# Editing a minibinder against an ImmA/IrrE family metallo-endopeptidase

The target is an ImmA/IrrE family metallo-endopeptidase from a Gammaproteobacteria bacterium.

Target sequence: MKELCLELLLVAAQYAEYTPPDHCPQISLAPAVEIRRYVCPGRQCPTVGLYIYDRDRLLIQKGRRLSDIRTRSVIVHELVHFLQDVAGESSDRSCDATLLRERVAFWTQEHYLRSNGIDARLEHNMAYYSCGKAAR

Starting binder sequence: NEWEFELEIDKDDDINEKLNDIIIGAMNFLFGSQDLEEELEDPIEIDPDKLSGEPQEVTRTYDGLTFKVKVKKDDDGDKPEIEIEVEEN

Structure prediction before any mutation:
Amino acid sequence: MKELCLELLLVAAQYAEYTPPDHCPQISLAPAVEIRRYVCPGRQCPTVGLYIYDRDRLLIQKGRRLSDIRTRSVIVHELVHFLQDVAGESSDRSCDATLLRERVAFWTQEHYLRSNGIDARLEHNMAYYSCGKAAR
Amino acid sequence: NEWEFELEIDKDDDINEKLNDIIIGAMNFLFGSQDLEEELEDPIEIDPDKLSGEPQEVTRTYDGLTFKVKVKKDDDGDKPEIEIEVEEN
């Protein structure tokens, strides 16, 4: 687990243009209900991976194979959020800042997938979005 | 929670293909890491021949999000304009 995380961290850092730290968050396999508690409490959402800022943890949905390139791409995406956290870029919770962080993570994931022979369109679909209304 | 998006697309684009891509992109933004490329279960279908300056409204719910979509022609009557409101249930 540590070796895989460090390997994927270097990939994420290269694409997203960060200086990687010498450590990774703790990667854990979690049931979907646990992931949903963080992302969409009381609802059903299809989220399969999540970096948790305050706990230095990265959750991947239980039952997924870590040898699968698509699963590894989810880890790459969430490791971008870890890199953003380490760089001090996660404190701004505005819609614009959240959108920018997600675009970087999806762009990185897309390039990882393409470098492994999987054509993906993750970030380009977000080019249409601008923040109009904030929650609350 | 509520989000609002406004988009304008080329008149030669397939409006239904673009709408479905846009909804998938919104779910990517709101839910983060998901499985790759999902087809929508009940995709929105707009008749492009019936577009006018008066908006057509369609509502769909996907994965606990309600999408209220308004589609019309722009002020020049040339291009489709799309407004999407997204609300968490």

Every structure and binding effect here is computed rather than measured.

## Design 1: p.Phe5Met/p.Ser33Lys/p.Glu37Tyr

With p.Phe5Met/p.Ser33Lys/p.Glu37Tyr in place, the binder is predicted to underperform the starting design. The edits remove an aromatic ring from the first strand and make two loop positions more positive. Neither binder docks convincingly, so no contact explains the decline.

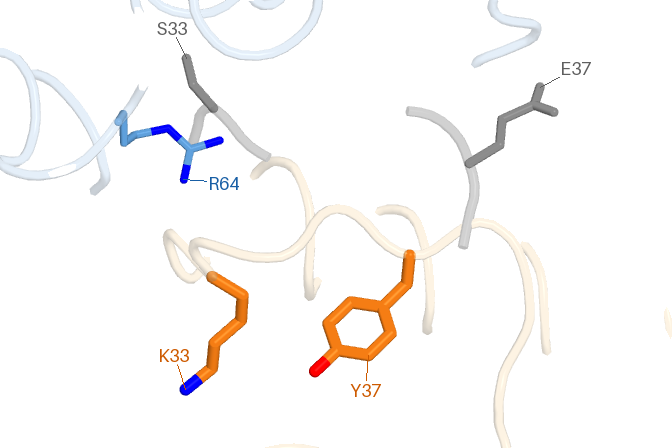
p.Ser33Lys/p.Glu37Tyr near target Arg64, with the old binder overlaid on the new pose, old side chains gray, new ones orange and target residues blue. Each close-up shows one of several predicted models, with close polar atoms joined by dashes; a bond that most other predictions lack is treated as absent in the text.

## Design 2: p.Asp21Glu/p.Gln34Glu

Judged against the starting design, the p.Asp21Glu/p.Gln34Glu variant's predicted hold on the target is looser. One edit lengthens an acid in the first helix and the other adds negative charge to a loop. Placement remains uncertain, leaving the cause open.

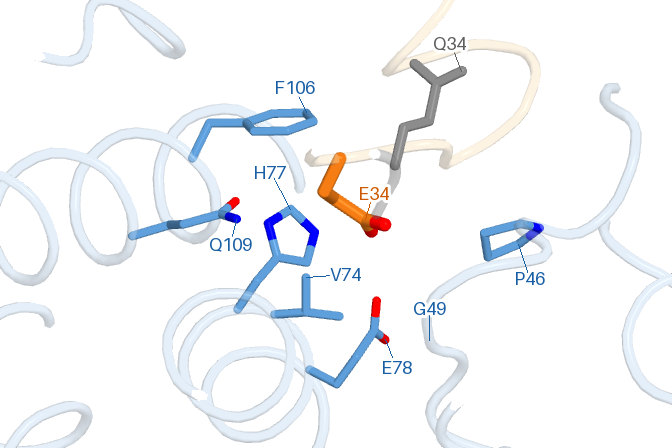
p.Gln34Glu with target Pro46, Val74, His77 and Glu78.

## Design 3: p.Leu7Val/p.Phe29Ile/p.Asp35Tyr

Entry p.Leu7Val/p.Phe29Ile/p.Asp35Tyr — predicted effect: unfavorable for binding. A first-strand side chain shrinks, the helix loses a ring and a loop acid turns aromatic. There is still no reliable complex to interpret.

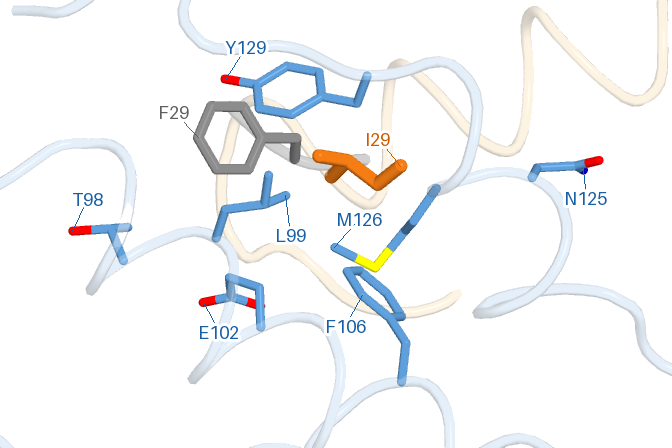
p.Phe29Ile with target Thr98, Leu99, Met126 and Tyr129.

## Design 4: p.Glu4Arg/p.Ile22Leu/p.Phe29Met

When p.Glu4Arg/p.Ile22Leu/p.Phe29Met is introduced, the modelled complex is weaker. A first-strand charge reverses and two hydrophobic helix residues change shape, again without a trustworthy pose. The starting sequence remains the best design so far.

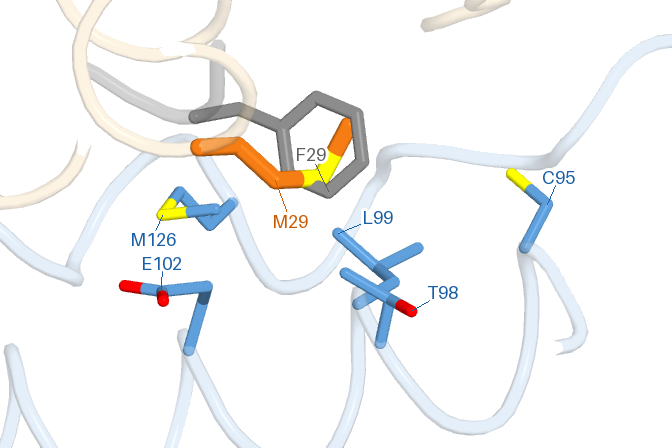
p.Phe29Met with target Cys95, Thr98, Leu99 and Met126.

## Design 5: p.Asn28Leu/p.Phe31Tyr/p.Glu88Trp

With p.Asn28Leu/p.Phe31Tyr/p.Glu88Trp in place, the binder is predicted to outbind the starting design, and a credible pose emerges. In the binder's helix, Leu28 nestles against target Phe106, Leu122 and Met126, a nonpolar patch that plausibly suits leucine better than a polar amide.

Binder Tyr31 rests on target Cys45 and Pro46, hydrogen-bonds to Arg43 and makes a backbone hydrogen bond with Thr47. Its hydroxyl offers polar chemistry that phenylalanine lacks. Trp88, in the binder's fourth strand, also lies against Arg43. The credit cannot be divided, and all three edits carry forward.

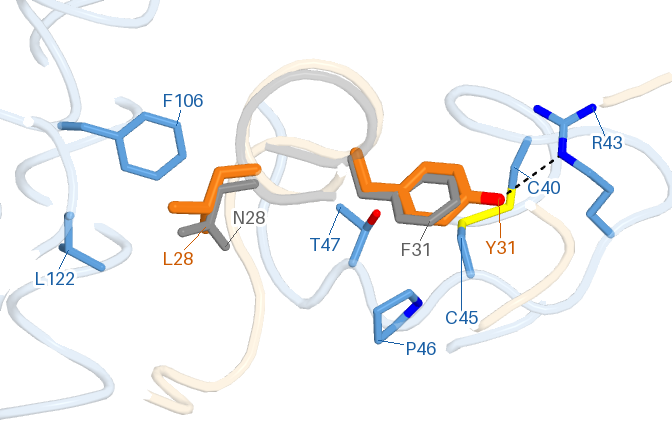
p.Asn28Leu/p.Phe31Tyr with target Arg43, Cys45, Pro46, Thr47, Phe106 and Leu122.

## Design 6: p.Glu2Lys/p.Gly64Leu

Judged against the best design so far, the p.Glu2Lys/p.Gly64Leu variant's computed grip is looser. Previously, first-strand Glu2 touched target Ala135 and loop Gly64 grazed target Arg43. Now the pose is no longer dependable. The charge reversal or the loss of a flexible glycine could be responsible.

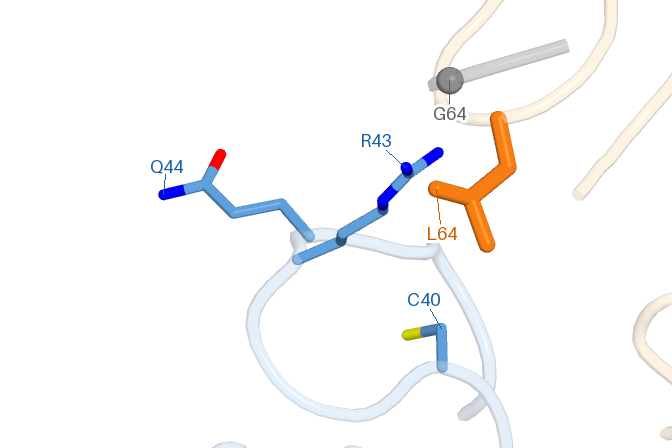
p.Gly64Leu with target Cys40, Arg43 and Gln44.

## Design 7: p.Glu4Gln/p.Phe5Trp/p.Glu38Asp

Entry p.Glu4Gln/p.Phe5Trp/p.Glu38Asp — predicted effect: favorable for binding. Binder Phe5 contacted only target Tyr129. Trp5 covers Ser130 too and hydrogen-bonds to the backbone of Tyr128, as an indole NH can and a phenyl ring cannot.

Next door, Gln4 turns a glancing contact with target Gly132 and Lys133 into a backbone-to-backbone hydrogen bond with Lys133. Loop Asp38 gives up a faint contact around target Arg121. The gain probably comes from the first strand, and all three edits are kept.

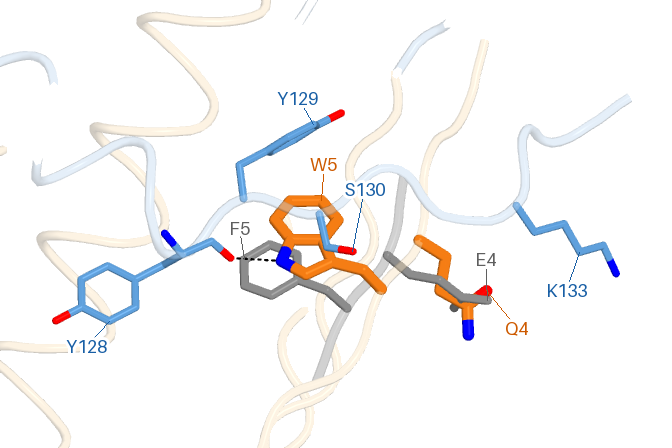
p.Glu4Gln/p.Phe5Trp with target Tyr128, Tyr129, Ser130 and Lys133.

## Design 8: p.Gln4Arg/p.Asp35Gly/p.Asp63Asn

When p.Gln4Arg/p.Asp35Gly/p.Asp63Asn is introduced, the predicted complex is much weaker. Binder Arg4 still touches target Lys133 but loses the backbone bond and brings positive charge near Arg136. Gly35 forfeits the salt bridge from Asp35 to target Arg64 and only skims Pro46 and Val48. Loop Asn63 keeps its contact with Pro46, and binder Leu36 picks up target Arg70. Each edit makes the binder more positive, which likely suits these arginine-bearing surroundings poorly.

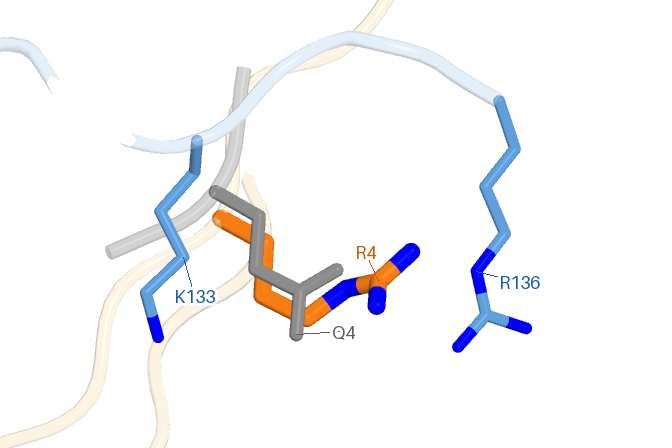
p.Gln4Arg with target Lys133 and Arg136.

## Design 9: p.Trp5Phe/p.Asp35Val

With p.Trp5Phe/p.Asp35Val in place, the binder is expected to trail the best design so far. Restoring Phe5 keeps target Tyr129 but drops the Ser130 contact and the bond to Tyr128. Val35 leans on target Arg70 instead of forming a salt bridge with Arg64. Either loss may matter, and a new contact between binder Ser33 and target His77 does not compensate.

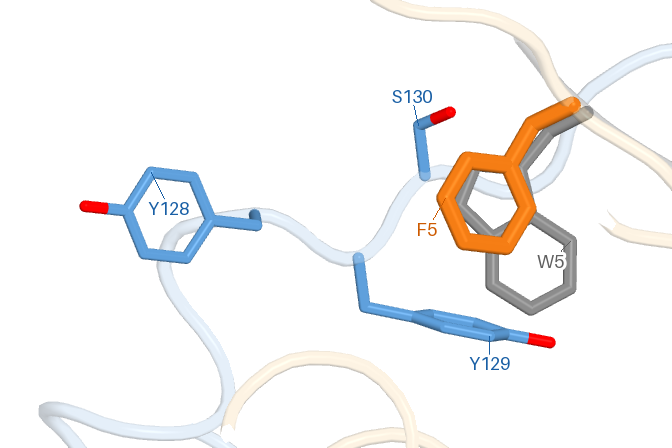
p.Trp5Phe with target Tyr128, Tyr129 and Ser130.

## Design 10: p.Ile24Phe/p.Asp63Glu

Judged against the best design so far, the p.Ile24Phe/p.Asp63Glu variant's predicted hold is far looser. Both binder positions keep their target partners: Asn125 for helix residue 24 and Pro46 for residue 63. Elsewhere, Trp5 loses its bond to target Tyr128 and Trp88 leaves Arg43. Larger side chains may shift the binder, but the contacts do not explain so steep a fall.

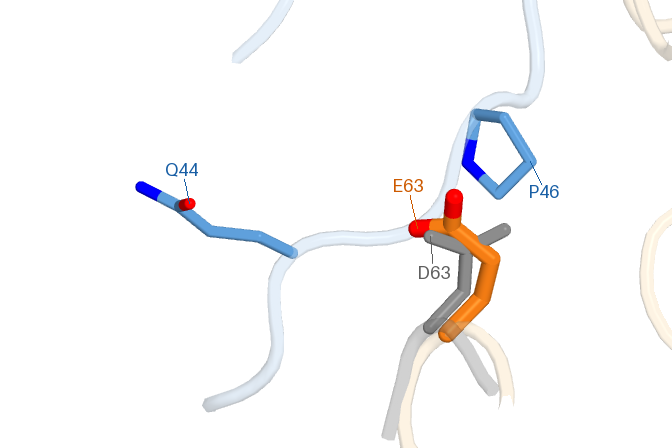
p.Asp63Glu with target Gln44 and Pro46.

## Design 11: p.Leu30Pro/p.Asn89Pro

Entry p.Leu30Pro/p.Asn89Pro — predicted effect: strongly unfavorable for binding. Binder Leu30 only brushed target Val39 and Tyr129, and terminal Asn89 only brushed Arg43, yet the variant has no reliable placement. Proline lacks a backbone NH, so at position 30 it may distort the helix carrying Leu28 and Tyr31.

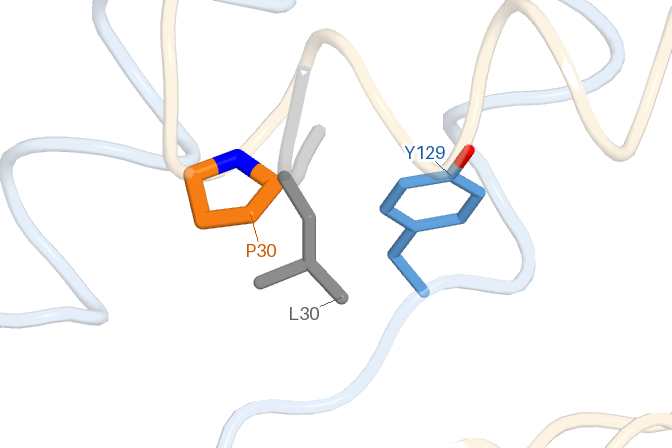
p.Leu30Pro with target Tyr129.

## Design 12: p.Trp3Phe/p.Lys18Arg/p.Asp21Ile

When p.Trp3Phe/p.Lys18Arg/p.Asp21Ile is introduced, the computed complex is about as tight as before, and the edits are not kept. First-strand Phe3 retains target Cys95 but loses Gly132. In the helix, Arg18 touches and hydrogen-bonds to target Tyr128 just as lysine did.

Ile21 trades the salt bridge with target Arg121 for contact with Asn125 while staying against Tyr128. Binder Trp5 also loses its bond to Tyr128. Added packing may offset these losses, and neither polar link looks indispensable.

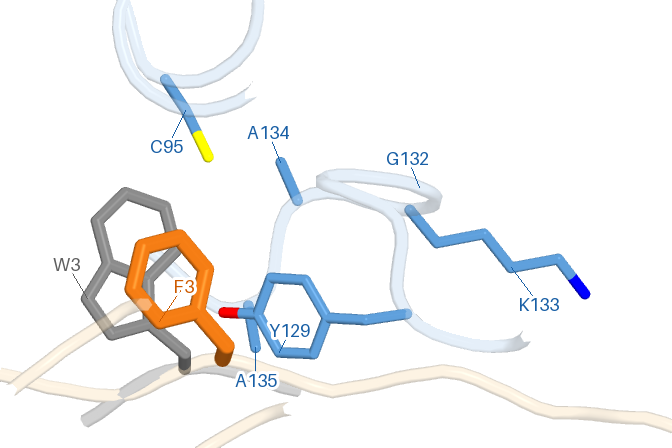
p.Trp3Phe with target Cys95, Tyr129 and Gly132.

## Design 13: p.Asp21Pro/p.Leu28Ala

With p.Asp21Pro/p.Leu28Ala in place, the binder is predicted to fall short of the best design so far. Pro21 loses target Arg121 and Tyr128, scarcely reaches Asn125 and may strain the helix. Ala28 keeps Phe106 but not Leu122 or Met126, suggesting that a methyl group underfills this patch. The bond from binder Trp5 to Tyr128 also disappears.

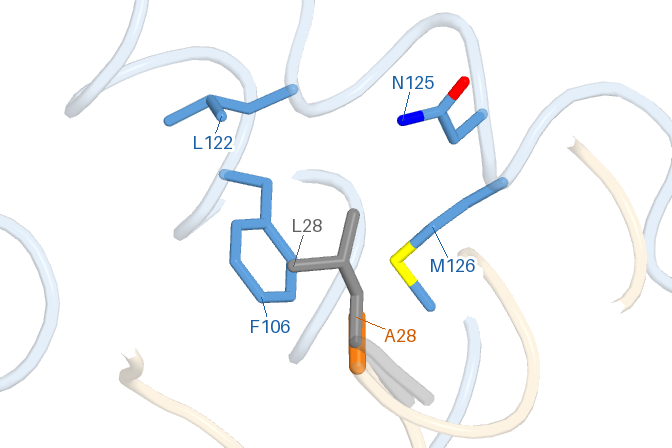
p.Leu28Ala with target Phe106, Leu122 and Met126.

## Design 14: p.Asp21Glu/p.Leu30His

Judged against the best design so far, the p.Asp21Glu/p.Leu30His variant's modelled hold is firmer. Binder His30 replaces leucine's marginal contacts with a hydrogen bond to target Tyr129. Glu21 preserves the Arg121 salt bridge but leaves Tyr128. Elsewhere, binder Glu85 gains target Ala135, while Phe29 loses Glu102 and Trp88 loses Arg43.

The histidine bond is a plausible source of the gain, though it is not isolated. Both edits carry forward, including p.Asp21Glu, which fared differently in design 2 with another partner edit and no settled pose.

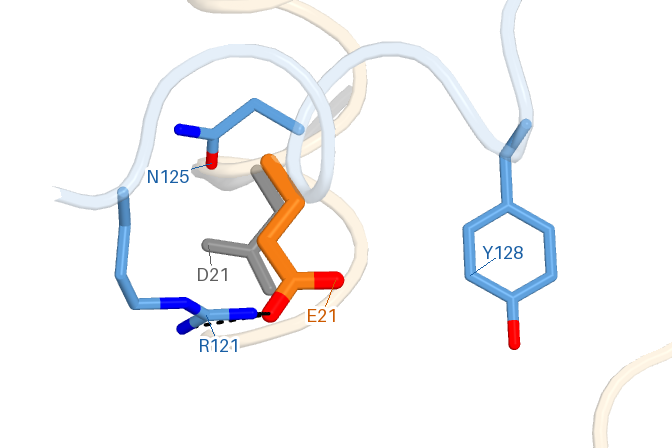
p.Asp21Glu with target Arg121, Asn125 and Tyr128.

## Design 15: p.Ser33Val/p.Leu36Val/p.Gly64Trp

Entry p.Ser33Val/p.Leu36Val/p.Gly64Trp — predicted effect: strongly unfavorable for binding. In the binder's loops, Val33 keeps the backbone bond with target Val48 and the Val74 contact, but swaps Gly49 for His77 and loses serine's hydrogen bond to Glu78. Val36 stays on Leu122, and Trp64 spreads across Gln44, Cys45 and Pro46.

Binder Phe29, Asp38 and Trp88 gain contacts, while Trp3 loses target Lys133 and Trp5 loses Ser130 and its Tyr128 bond. Leaving Glu78 without its hydroxyl partner and loosening the first strand may outweigh the extra contacts.

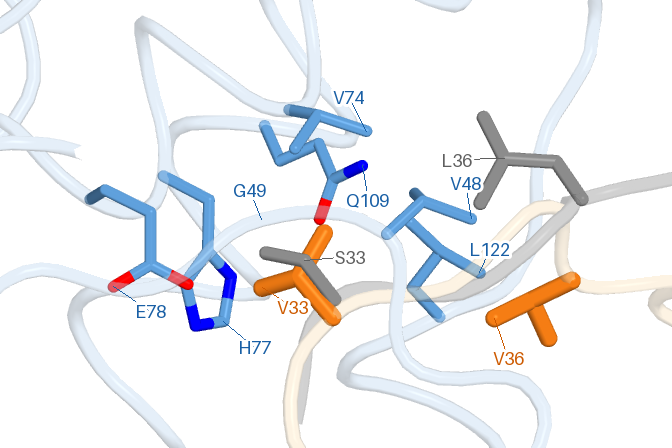
p.Ser33Val/p.Leu36Val with target Val48, Val74, His77, Glu78 and Leu122.

## Design 16: p.Trp3Arg/p.Glu85Leu

When p.Trp3Arg/p.Glu85Leu is introduced, the predicted complex is tighter. Binder Trp3 lay against target Cys95, Gly132 and Lys133. Arg3 keeps Cys95, reaches Cys131 and Tyr129, and hydrogen-bonds to Tyr129. Its long chain and polar tip seem suited to both packing and bonding here.

Fourth-strand Leu85 makes no lasting target contact. Binder Glu21 gains target Asn125, while Glu2 and residue 85 leave Ala135 and Gln4 loses its Lys133 bond. The improvement may reflect a closer focus on Tyr129. Both edits are kept.

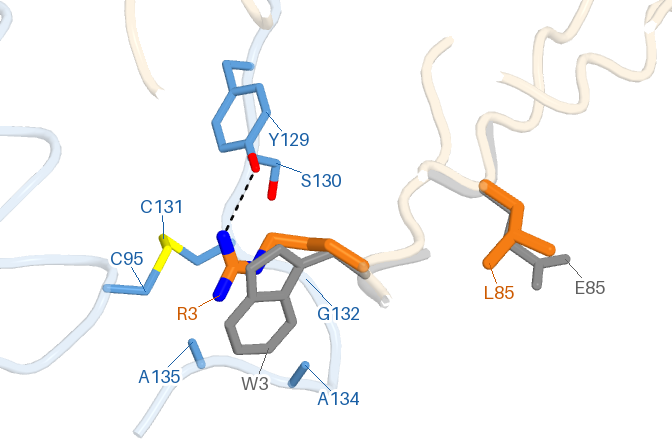
p.Trp3Arg/p.Glu85Leu with target Cys95, Tyr129, Cys131 and Ala135.

## The final binder

Design 16 is the best overall, with a confidently modelled interface and far better predicted binding than the start. It combines the edits of designs 5, 7, 14 and 16.

Final binder sequence: NERQWELEIDKDDDINEKLNEIIIGAMLFHYGSQDLEDELEDPIEIDPDKLSGEPQEVTRTYDGLTFKVKVKKDDDGDKPEIEILVEWN

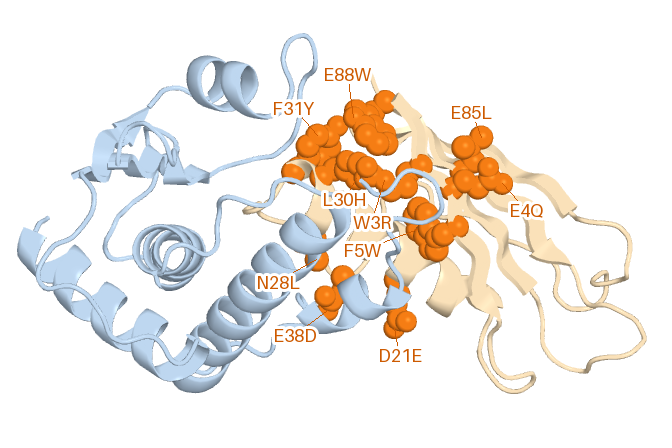
The final complex, with the target pale blue, the binder pale orange and side chains that differ from the start as orange spheres.

## What this target wants

The predictions favor a helix with substantial hydrophobic side chains at its core: binder Leu28 against target Phe106, Leu122 and Met126, and Phe29 against Cys95, Thr98, Leu99, Met126 and Tyr129. Around target Tyr128 and Tyr129, they favor residues that both pack and hydrogen-bond, namely Arg3, Trp5, Lys18 and His30, supported by nonpolar Ile22 and Ala26.

Binder Tyr31 supplies a ring and polar contacts to the target loop around Arg43 and Pro46, while small, polar Ser33 bonds to Val48 and Glu78. Binder Glu21 and Asp35 pair with target Arg121 and Arg64, although position 21 also appears to tolerate isoleucine.

Most edits are tested only in groups, so the cautions are inferences. The predictions argue against proline in the helix, shrinking Leu28, placing arginine at position 4, adding bulk at Gly64, and replacing Ser33, Asp35 or Asp63.